The target is the C-terminal treble-clef zinc-finger domain of an elongation factor G-binding protein from Pseudonocardiaceae; treble clefs are small folds built around a bound zinc ion. The binder is a 64-residue minibinder. Every structure here, and every stated effect on binding, comes from computation and not from a laboratory test.

Target sequence: MAVRRIIPAVQPLDENRIRKSFVNCSKGEAQRLALPAGLAGLDWSEVDFLGWRDPRAAQNAYLVAPYGDEVVGVALRAAAKHRSSVKSSLCAFCGTIHAATDVSLFAARRIGAAGKQGNTVGTYACADLACGLYLRGKRRPAVHNPVDRAPLAERVERMLANVARFLDEVTTNNVG

The site combines strand residues, among them Ser88, Ser89, Leu90, Gly95, Ile97 and Tyr124, with loop residues that include Lys81, Arg83, Lys87, Pro146, Val147 and Asp148. It therefore offers greasy patches, exposed strand backbone and a cluster of positive charge.

Starting binder sequence: ELRTFKIFEKNGYYLLFDINENEVEIFESKEKAEKELKEVLEEEGLEIVFESGGPNSFFKARKK

The predicted pose of the binder on its target:
């Protein structure tokens, strides 16, 4: 029997909670950022973390995820790197194999003095940041993926651990 | 400078993963993945300078 309480809690998040979660941008930036489409209609029992691109400026992206006992948001910038349409690529969060054009390199400014000096942390992830949808089979990648027979709860836990490792790098101030 | 490749098993298949480029290719066997790595190294003029063994093999290579 699978228990649907897979993580300490992605509780429903309203706009205020989302905007206050951001740690690597100014309060003004957090107040002005575009919220994900369809926020009011989300089925929170199926949300592992929020990831979205700004619909008016696709190079801007956002990630709001469980981190310890909290929810932490980071602003991301998608690299304008050309990606081969012939090659396949791997999302560092969910492990989905995509056509390389469906994976983006995202960079987050580090918090604190390192971030003020322009230091960033990069990761490759699903270009639409819809990692949970691919993992749950609700969105299909263009490239065939081997079947993962592990229980869903275990796969979600693994994905969230990968996200947390990325957040560790953004929030931990070791330079070099 | 150094190119890093990984060959690992995922769900009954073997993946050749070019970590620097974040590019992956899927193979039916470890032998096929290793053959493809050899071809990539030859095509790009690379030589292996470090190799770890085991089920999750890492290879570091540099220009000859």

In the starting model, the binder's Val24 pairs backbone to backbone with target Ser88, and Asn22 hydrogen-bonds to Ser89 and to the backbone of Leu90. Glu21 forms a salt bridge with Lys81, while Phe17 lies against Leu90 and Ile26 against Ile97. This design is the first reference; each variant is compared with the reference of the moment, which changes only when a variant is predicted to do better.

The first variant puts glutamate in place of Lys35, a helix residue with no steady target contact. It should bind the target about as well as the reference, by prediction, and the reference stays. Glu35 touches nothing either, so reversing a charge this far from the target probably matters little.

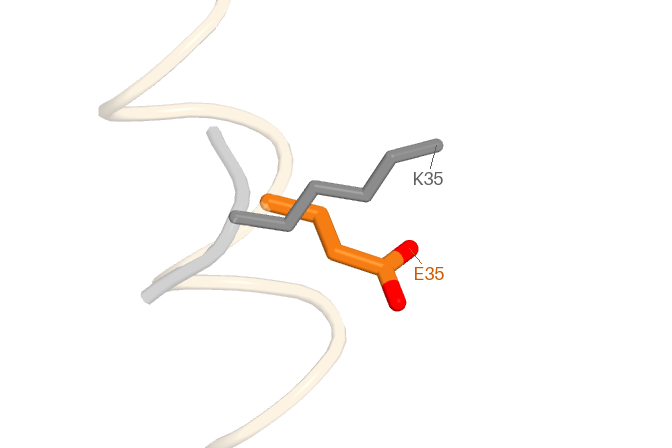
Close-up of glutamate in place of Lys35, the old side chain gray and the new one orange, with no target residue (blue in these views) close enough to be drawn. Throughout, dashed lines are the polar contacts of just the one model drawn; the text goes by what most predictions agree on, which may be fewer bonds.

Next comes lysine in place of Tyr13, a strand residue resting against target Pro146. In this mutant, predicted target binding is preserved, and the reference is unchanged. Lys13 still rests against Pro146, presumably through the carbon chain beneath its charge.

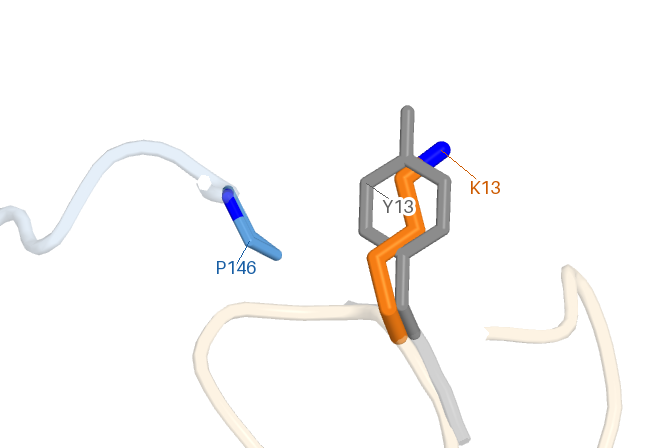
Close-up of lysine in place of Tyr13, with target Pro146.

The following substitution is methionine in place of Phe17, whose ring lies against target Leu90. If we introduce it, what we see is tighter predicted binding, and Met17 enters the reference. Yet the model shows Met17 only grazing Leu90, so the contacts do not explain the gain.

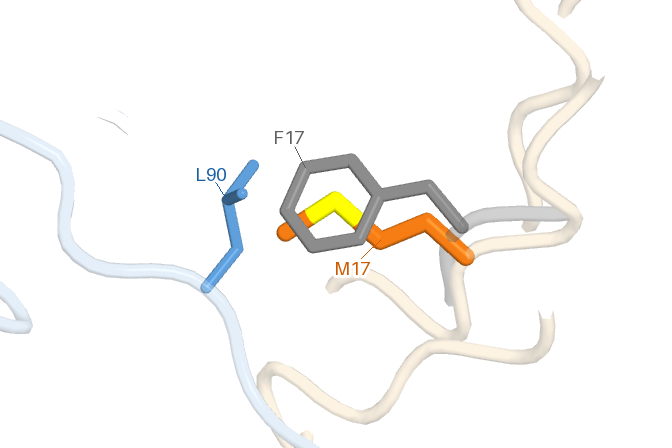
Close-up of methionine in place of Phe17, with target Leu90.

Three substitutions now arrive together: histidine in place of Lys10, leucine in place of Asn20 and lysine in place of Glu36. The side chain of Lys10 hydrogen-bonds to the backbone of Gly95, Asn20 makes only marginal contact with Lys81 and Tyr124, and Glu36 touches nothing. The binding of this variant is predicted to be stronger than that of the reference, and all three are carried forward. His10 keeps the Gly95 bond and also lies against Gly95 and Ile97; the backbone of Leu20 bonds to Tyr124; Lys36 stays clear of the target. Phe8 and Leu15 now reach Leu90, and Leu15 also meets Ile97, although Asn22 loses a backbone bond to Arg83. Added nonpolar contact may help, but the share of each substitution is unknown.

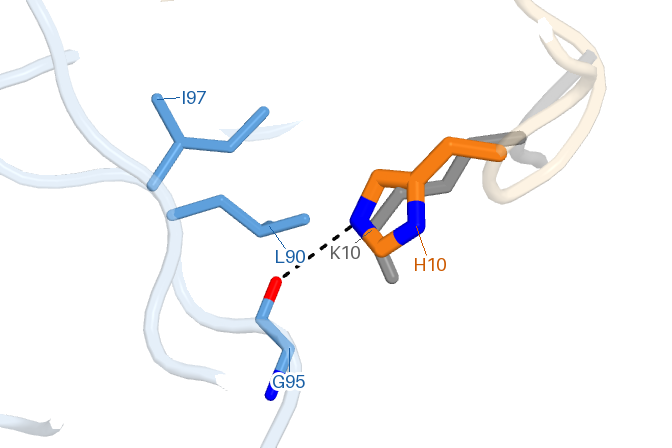
Close-up of histidine in place of Lys10, with target Leu90, Gly95 and Ile97.

Proline in place of Lys63 changes a residue near the chain's end that has no steady target contact. Our calculations indicate that it is neutral toward complex formation, so Lys63 remains. Pro63 makes no contact either, which fits a position outside the interface.

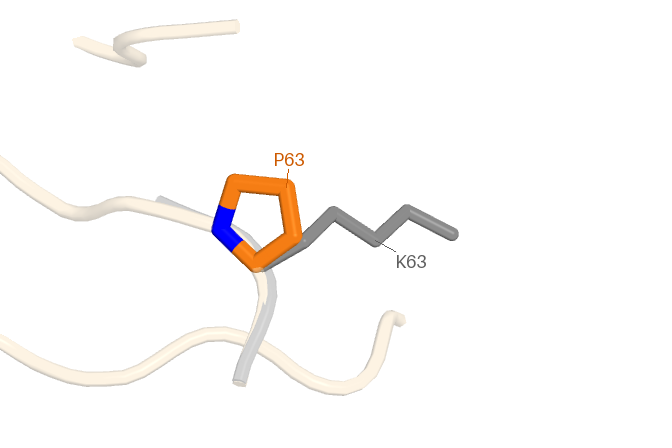
Close-up of proline in place of Lys63, with no target residue close enough to be drawn.

Tyrosine in place of Phe8 adds a hydroxyl group to a ring that sits against target Leu90. Introduce it and what you get is a large predicted decline in binding; Phe8 stays. Tyr8 hardly meets Leu90, and neighboring Leu15 loses its own contact there. The likely reason is that a polar group suits this greasy spot poorly.

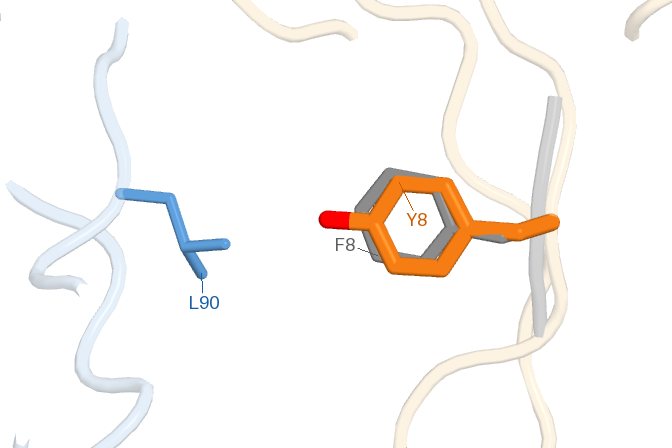
Close-up of tyrosine in place of Phe8, with target Leu90.

Lysine in place of Tyr13 returns, now in a reference that carries His10, Leu20, Met17 and Lys36. Tyr13 again rests against Pro146. This variant should bind the target more tightly than the reference, by prediction, and Lys13 is adopted. Its listed contact is still Pro146, just as before, so the contacts do not show why the swap helps here but was neutral in the starting design. The surrounding sequence evidently matters.

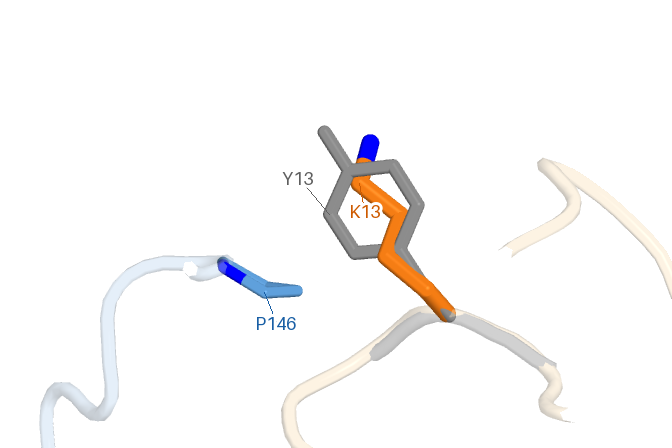
Close-up of lysine in place of Tyr13 in the updated reference, with target Pro146.

Leucine in place of Ile48 exchanges two nonpolar side chains of equal size on a strand that does not touch the target. In this mutant, predicted target binding is preserved, and Ile48 is kept. Leu48 makes no contact, and so mild a change away from the site would be expected to pass unnoticed.

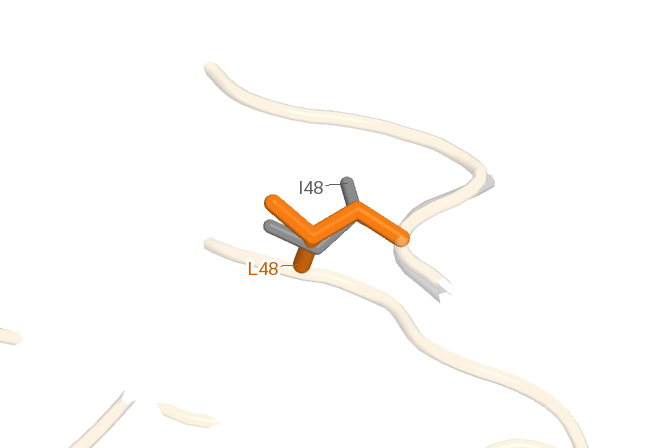
Close-up of leucine in place of Ile48, with no target residue close enough to be drawn.

Another trio follows: tyrosine in place of Glu25, valine in place of Ile26 and lysine in place of Pro55. Only Ile26 has steady target contacts, against Ile97 and Pro146. If we introduce all three, what we see is looser predicted binding, and none is kept. Val26 scarcely meets Ile97, Tyr25 just brushes Lys87, Lys55 touches nothing, and Asn22 loses a hydrogen bond to Ser89. The smaller valine may fill the greasy patch less well, though the trio was not separated.

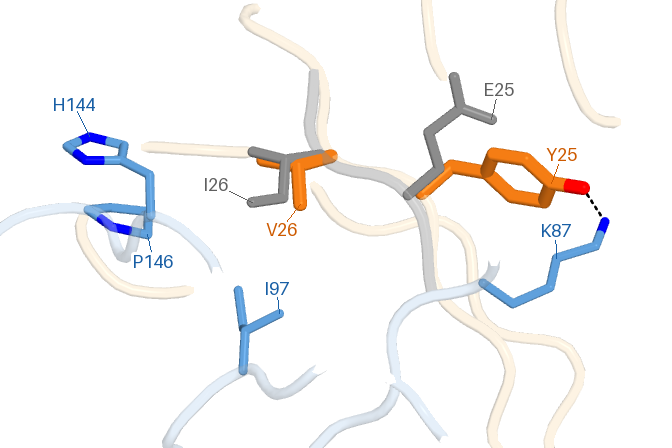
Close-up of valine in place of Ile26 and tyrosine in place of Glu25, with target Lys87, Ile97, His144 and Pro146.

Lysine in place of Glu31 reverses a charge on the helix, where Glu31 has no steady target contact. The binding of this variant is predicted to be on par with that of the reference, which stands. Lys31 is equally remote, and distance probably mutes the charge.

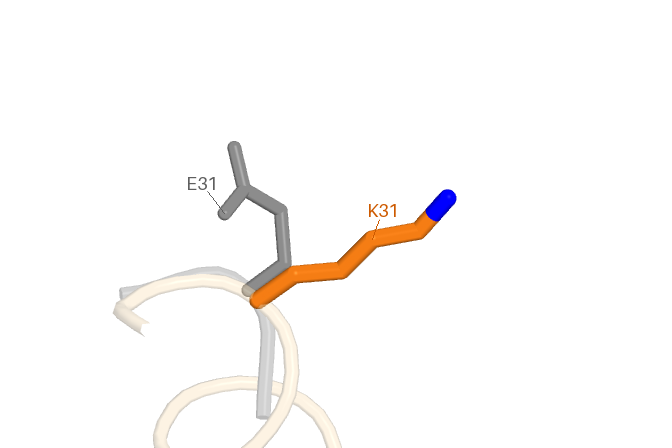
Close-up of lysine in place of Glu31, with no target residue close enough to be drawn.

The next variant combines isoleucine in place of Lys13, valine in place of Asn22 and glutamine in place of Glu23. Lys13 rests against Pro146 and Glu23 against Lys87, while Asn22 bonds to Ser89 and the backbone of Leu90 and sits against Tyr124. Our calculations indicate that the set strongly disfavors complex formation, and it is dropped. The model cannot place this complex dependably, so its new contacts cannot be read. Valine's side chain cannot make asparagine's hydrogen bonds, a plausible factor, but the three changes are not disentangled.

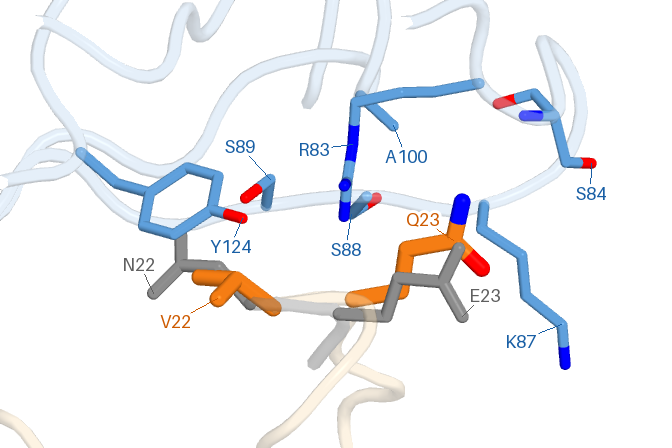
Close-up of valine in place of Asn22 and glutamine in place of Glu23, with target Arg83, Ser84, Lys87, Ser88, Ser89, Ala100 and Tyr124.

Asparagine in place of Glu21 removes a negative charge from a loop residue that forms a salt bridge with Lys81 and a backbone hydrogen bond to Arg83. Introduce it and what you get is no real shift in predicted binding; Glu21 stays. Asn21 hydrogen-bonds to Lys81 and keeps the Arg83 bond, so a neutral polar partner may be enough here.

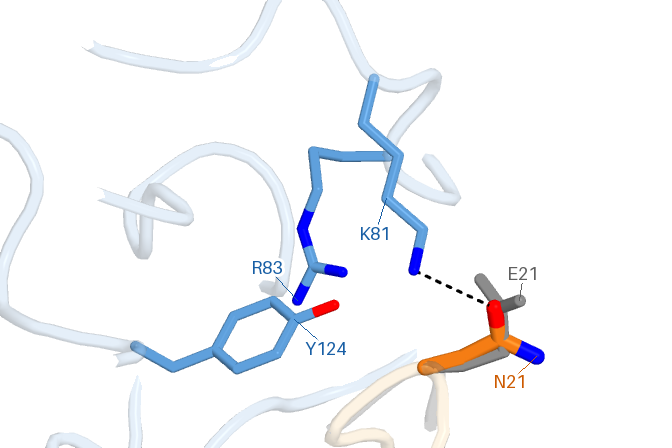
Close-up of asparagine in place of Glu21, with target Lys81, Arg83 and Tyr124.

Tryptophan in place of Tyr14 enlarges an aromatic side chain that has no steady target contact. The variant should bind about as well as the reference, by prediction, and Tyr14 is retained. Trp14 does not reach the target either, consistent with the small effect.

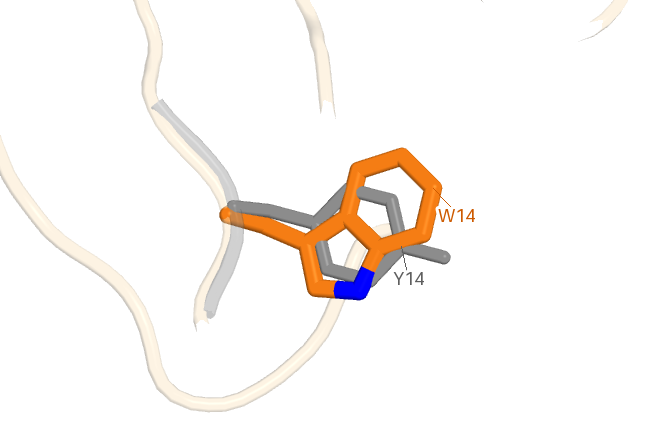
Close-up of tryptophan in place of Tyr14, with no target residue close enough to be drawn.

Lysine in place of Arg3 keeps the positive charge at a strand position without steady target contact. In this mutant, predicted target binding is preserved, and Arg3 remains. Lys3 touches nothing; Asn11 picks up a contact with Val147, with no clear benefit.

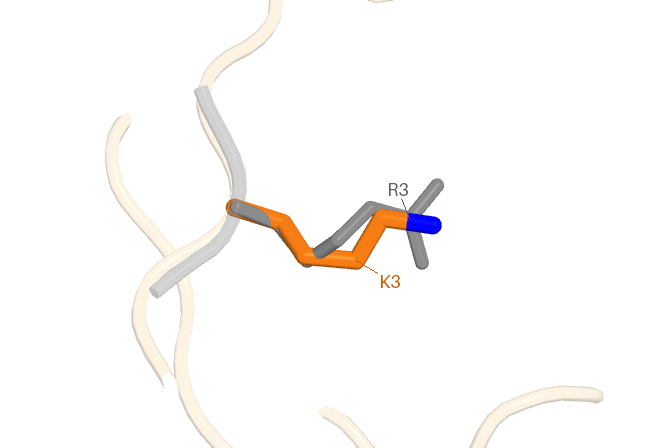
Close-up of lysine in place of Arg3, with no target residue close enough to be drawn.

Three more substitutions come as a set: tyrosine in place of Leu20, aspartate in place of Glu21 and aspartate in place of Glu23. The backbone of Leu20 bonds to Tyr124, Glu21 holds Lys81 and Arg83 as before, and Glu23 lies against Lys87. If we introduce the set, what we see is looser predicted binding, and the reference stands. Tyr20 bonds through its backbone to Lys81 and Tyr124, and Asp23 gains a salt bridge with Arg83 while keeping Lys87. Asp21, however, loses the salt bridge with Lys81, perhaps because its side chain is shorter. Which change costs most is unresolved.

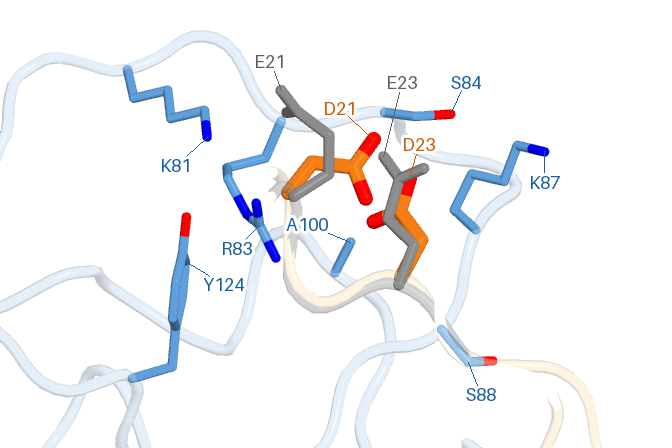
Close-up of aspartate in place of Glu21 and of Glu23, with target Lys81, Arg83, Ser84, Lys87, Ser88, Ala100 and Tyr124.

Lysine in place of Leu20 tests that loop position alone, where the backbone bonds to Tyr124. The binding of this variant is predicted to be on par with that of the reference, and Leu20 stays. Lys20 keeps the same bond, and Asn11 gains contact with Val147. Because the bond belongs to the backbone, the side chain may be fairly free to vary.

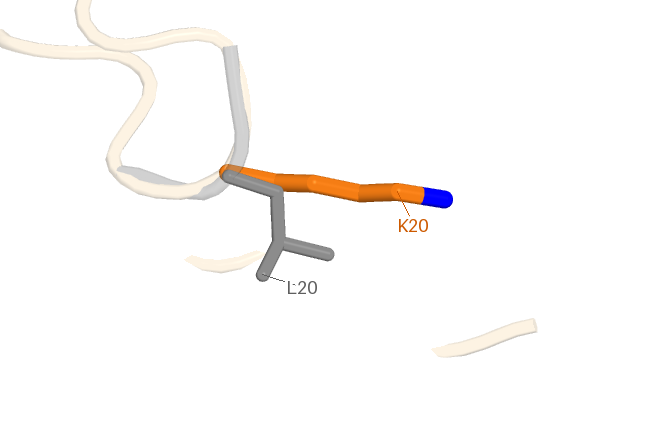
Close-up of lysine in place of Leu20, with no target residue close enough to be drawn.

Tryptophan in place of Phe8 puts a larger aromatic group against Leu90, where Phe8 sits. Our calculations indicate that it disfavors complex formation, and Phe8 is kept. Trp8 still meets Leu90 and Asn11 gains Val147, but His10 loses Ile97 and Leu15 loses Leu90. The extra bulk may disturb these neighbors.

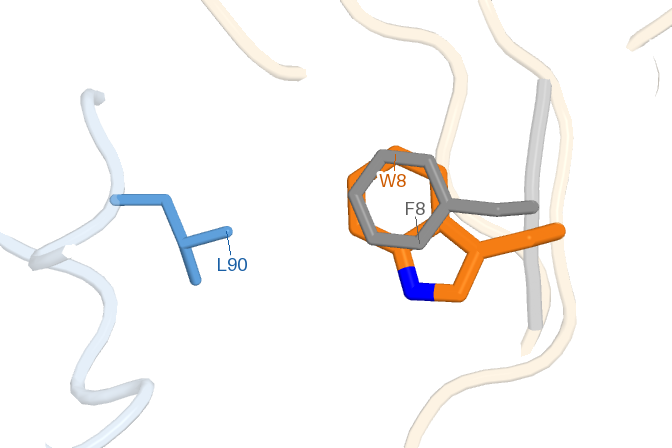
Close-up of tryptophan in place of Phe8, with target Leu90.

The best design overall is thus the reference set when Lys13 was adopted. It differs from the start by His10, Lys13, Met17, Leu20 and Lys36, and is predicted to bind far better.

Final binder sequence: ELRTFKIFEHNGKYLLMDILENEVEIFESKEKAEKKLKEVLEEEGLEIVFESGGPNSFFKARKK

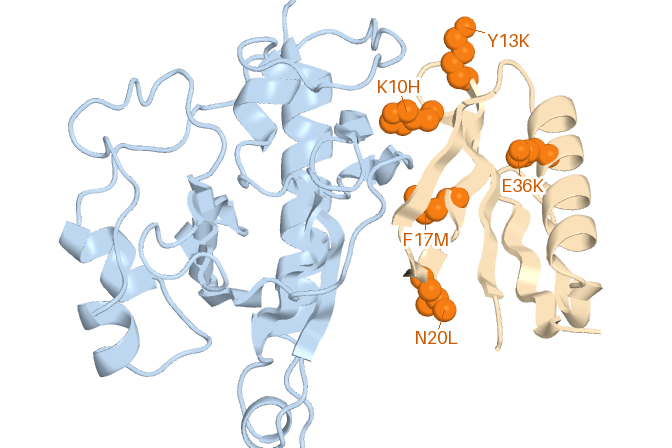
The whole final complex, target pale blue and binder pale orange, with the side chains that differ from the start as orange spheres.

What does this target want from a binder? Around Leu90 and Ile97, the predictions favor nonpolar side chains that fit: phenylalanine at 8, where both a hydroxyl and extra bulk are costly, and methionine at 17, with Leu15 alongside. Ile26 covers Ile97 and Pro146, and trimming it is suspect, though untested alone. Histidine at 10 serves both Gly95 and Ile97, but it arrived with other changes.

Beside Lys81, Arg83 and Lys87, polar or acidic side chains suit positions 21 and 23. Asparagine works at 21, so a full charge there seems dispensable; shortening both acids is best avoided, with the blame still shared. Asn22 makes a dense set of hydrogen bonds, and a nonpolar replacement looks risky, again on combined evidence. Val24 pairs with Ser88 through its backbone and was never varied.

Lysine suits position 13 in the final setting, and position 20 tolerates leucine or lysine while its backbone holds Tyr124. Single changes far from the target are predicted to do little, so the effort belongs at the interface.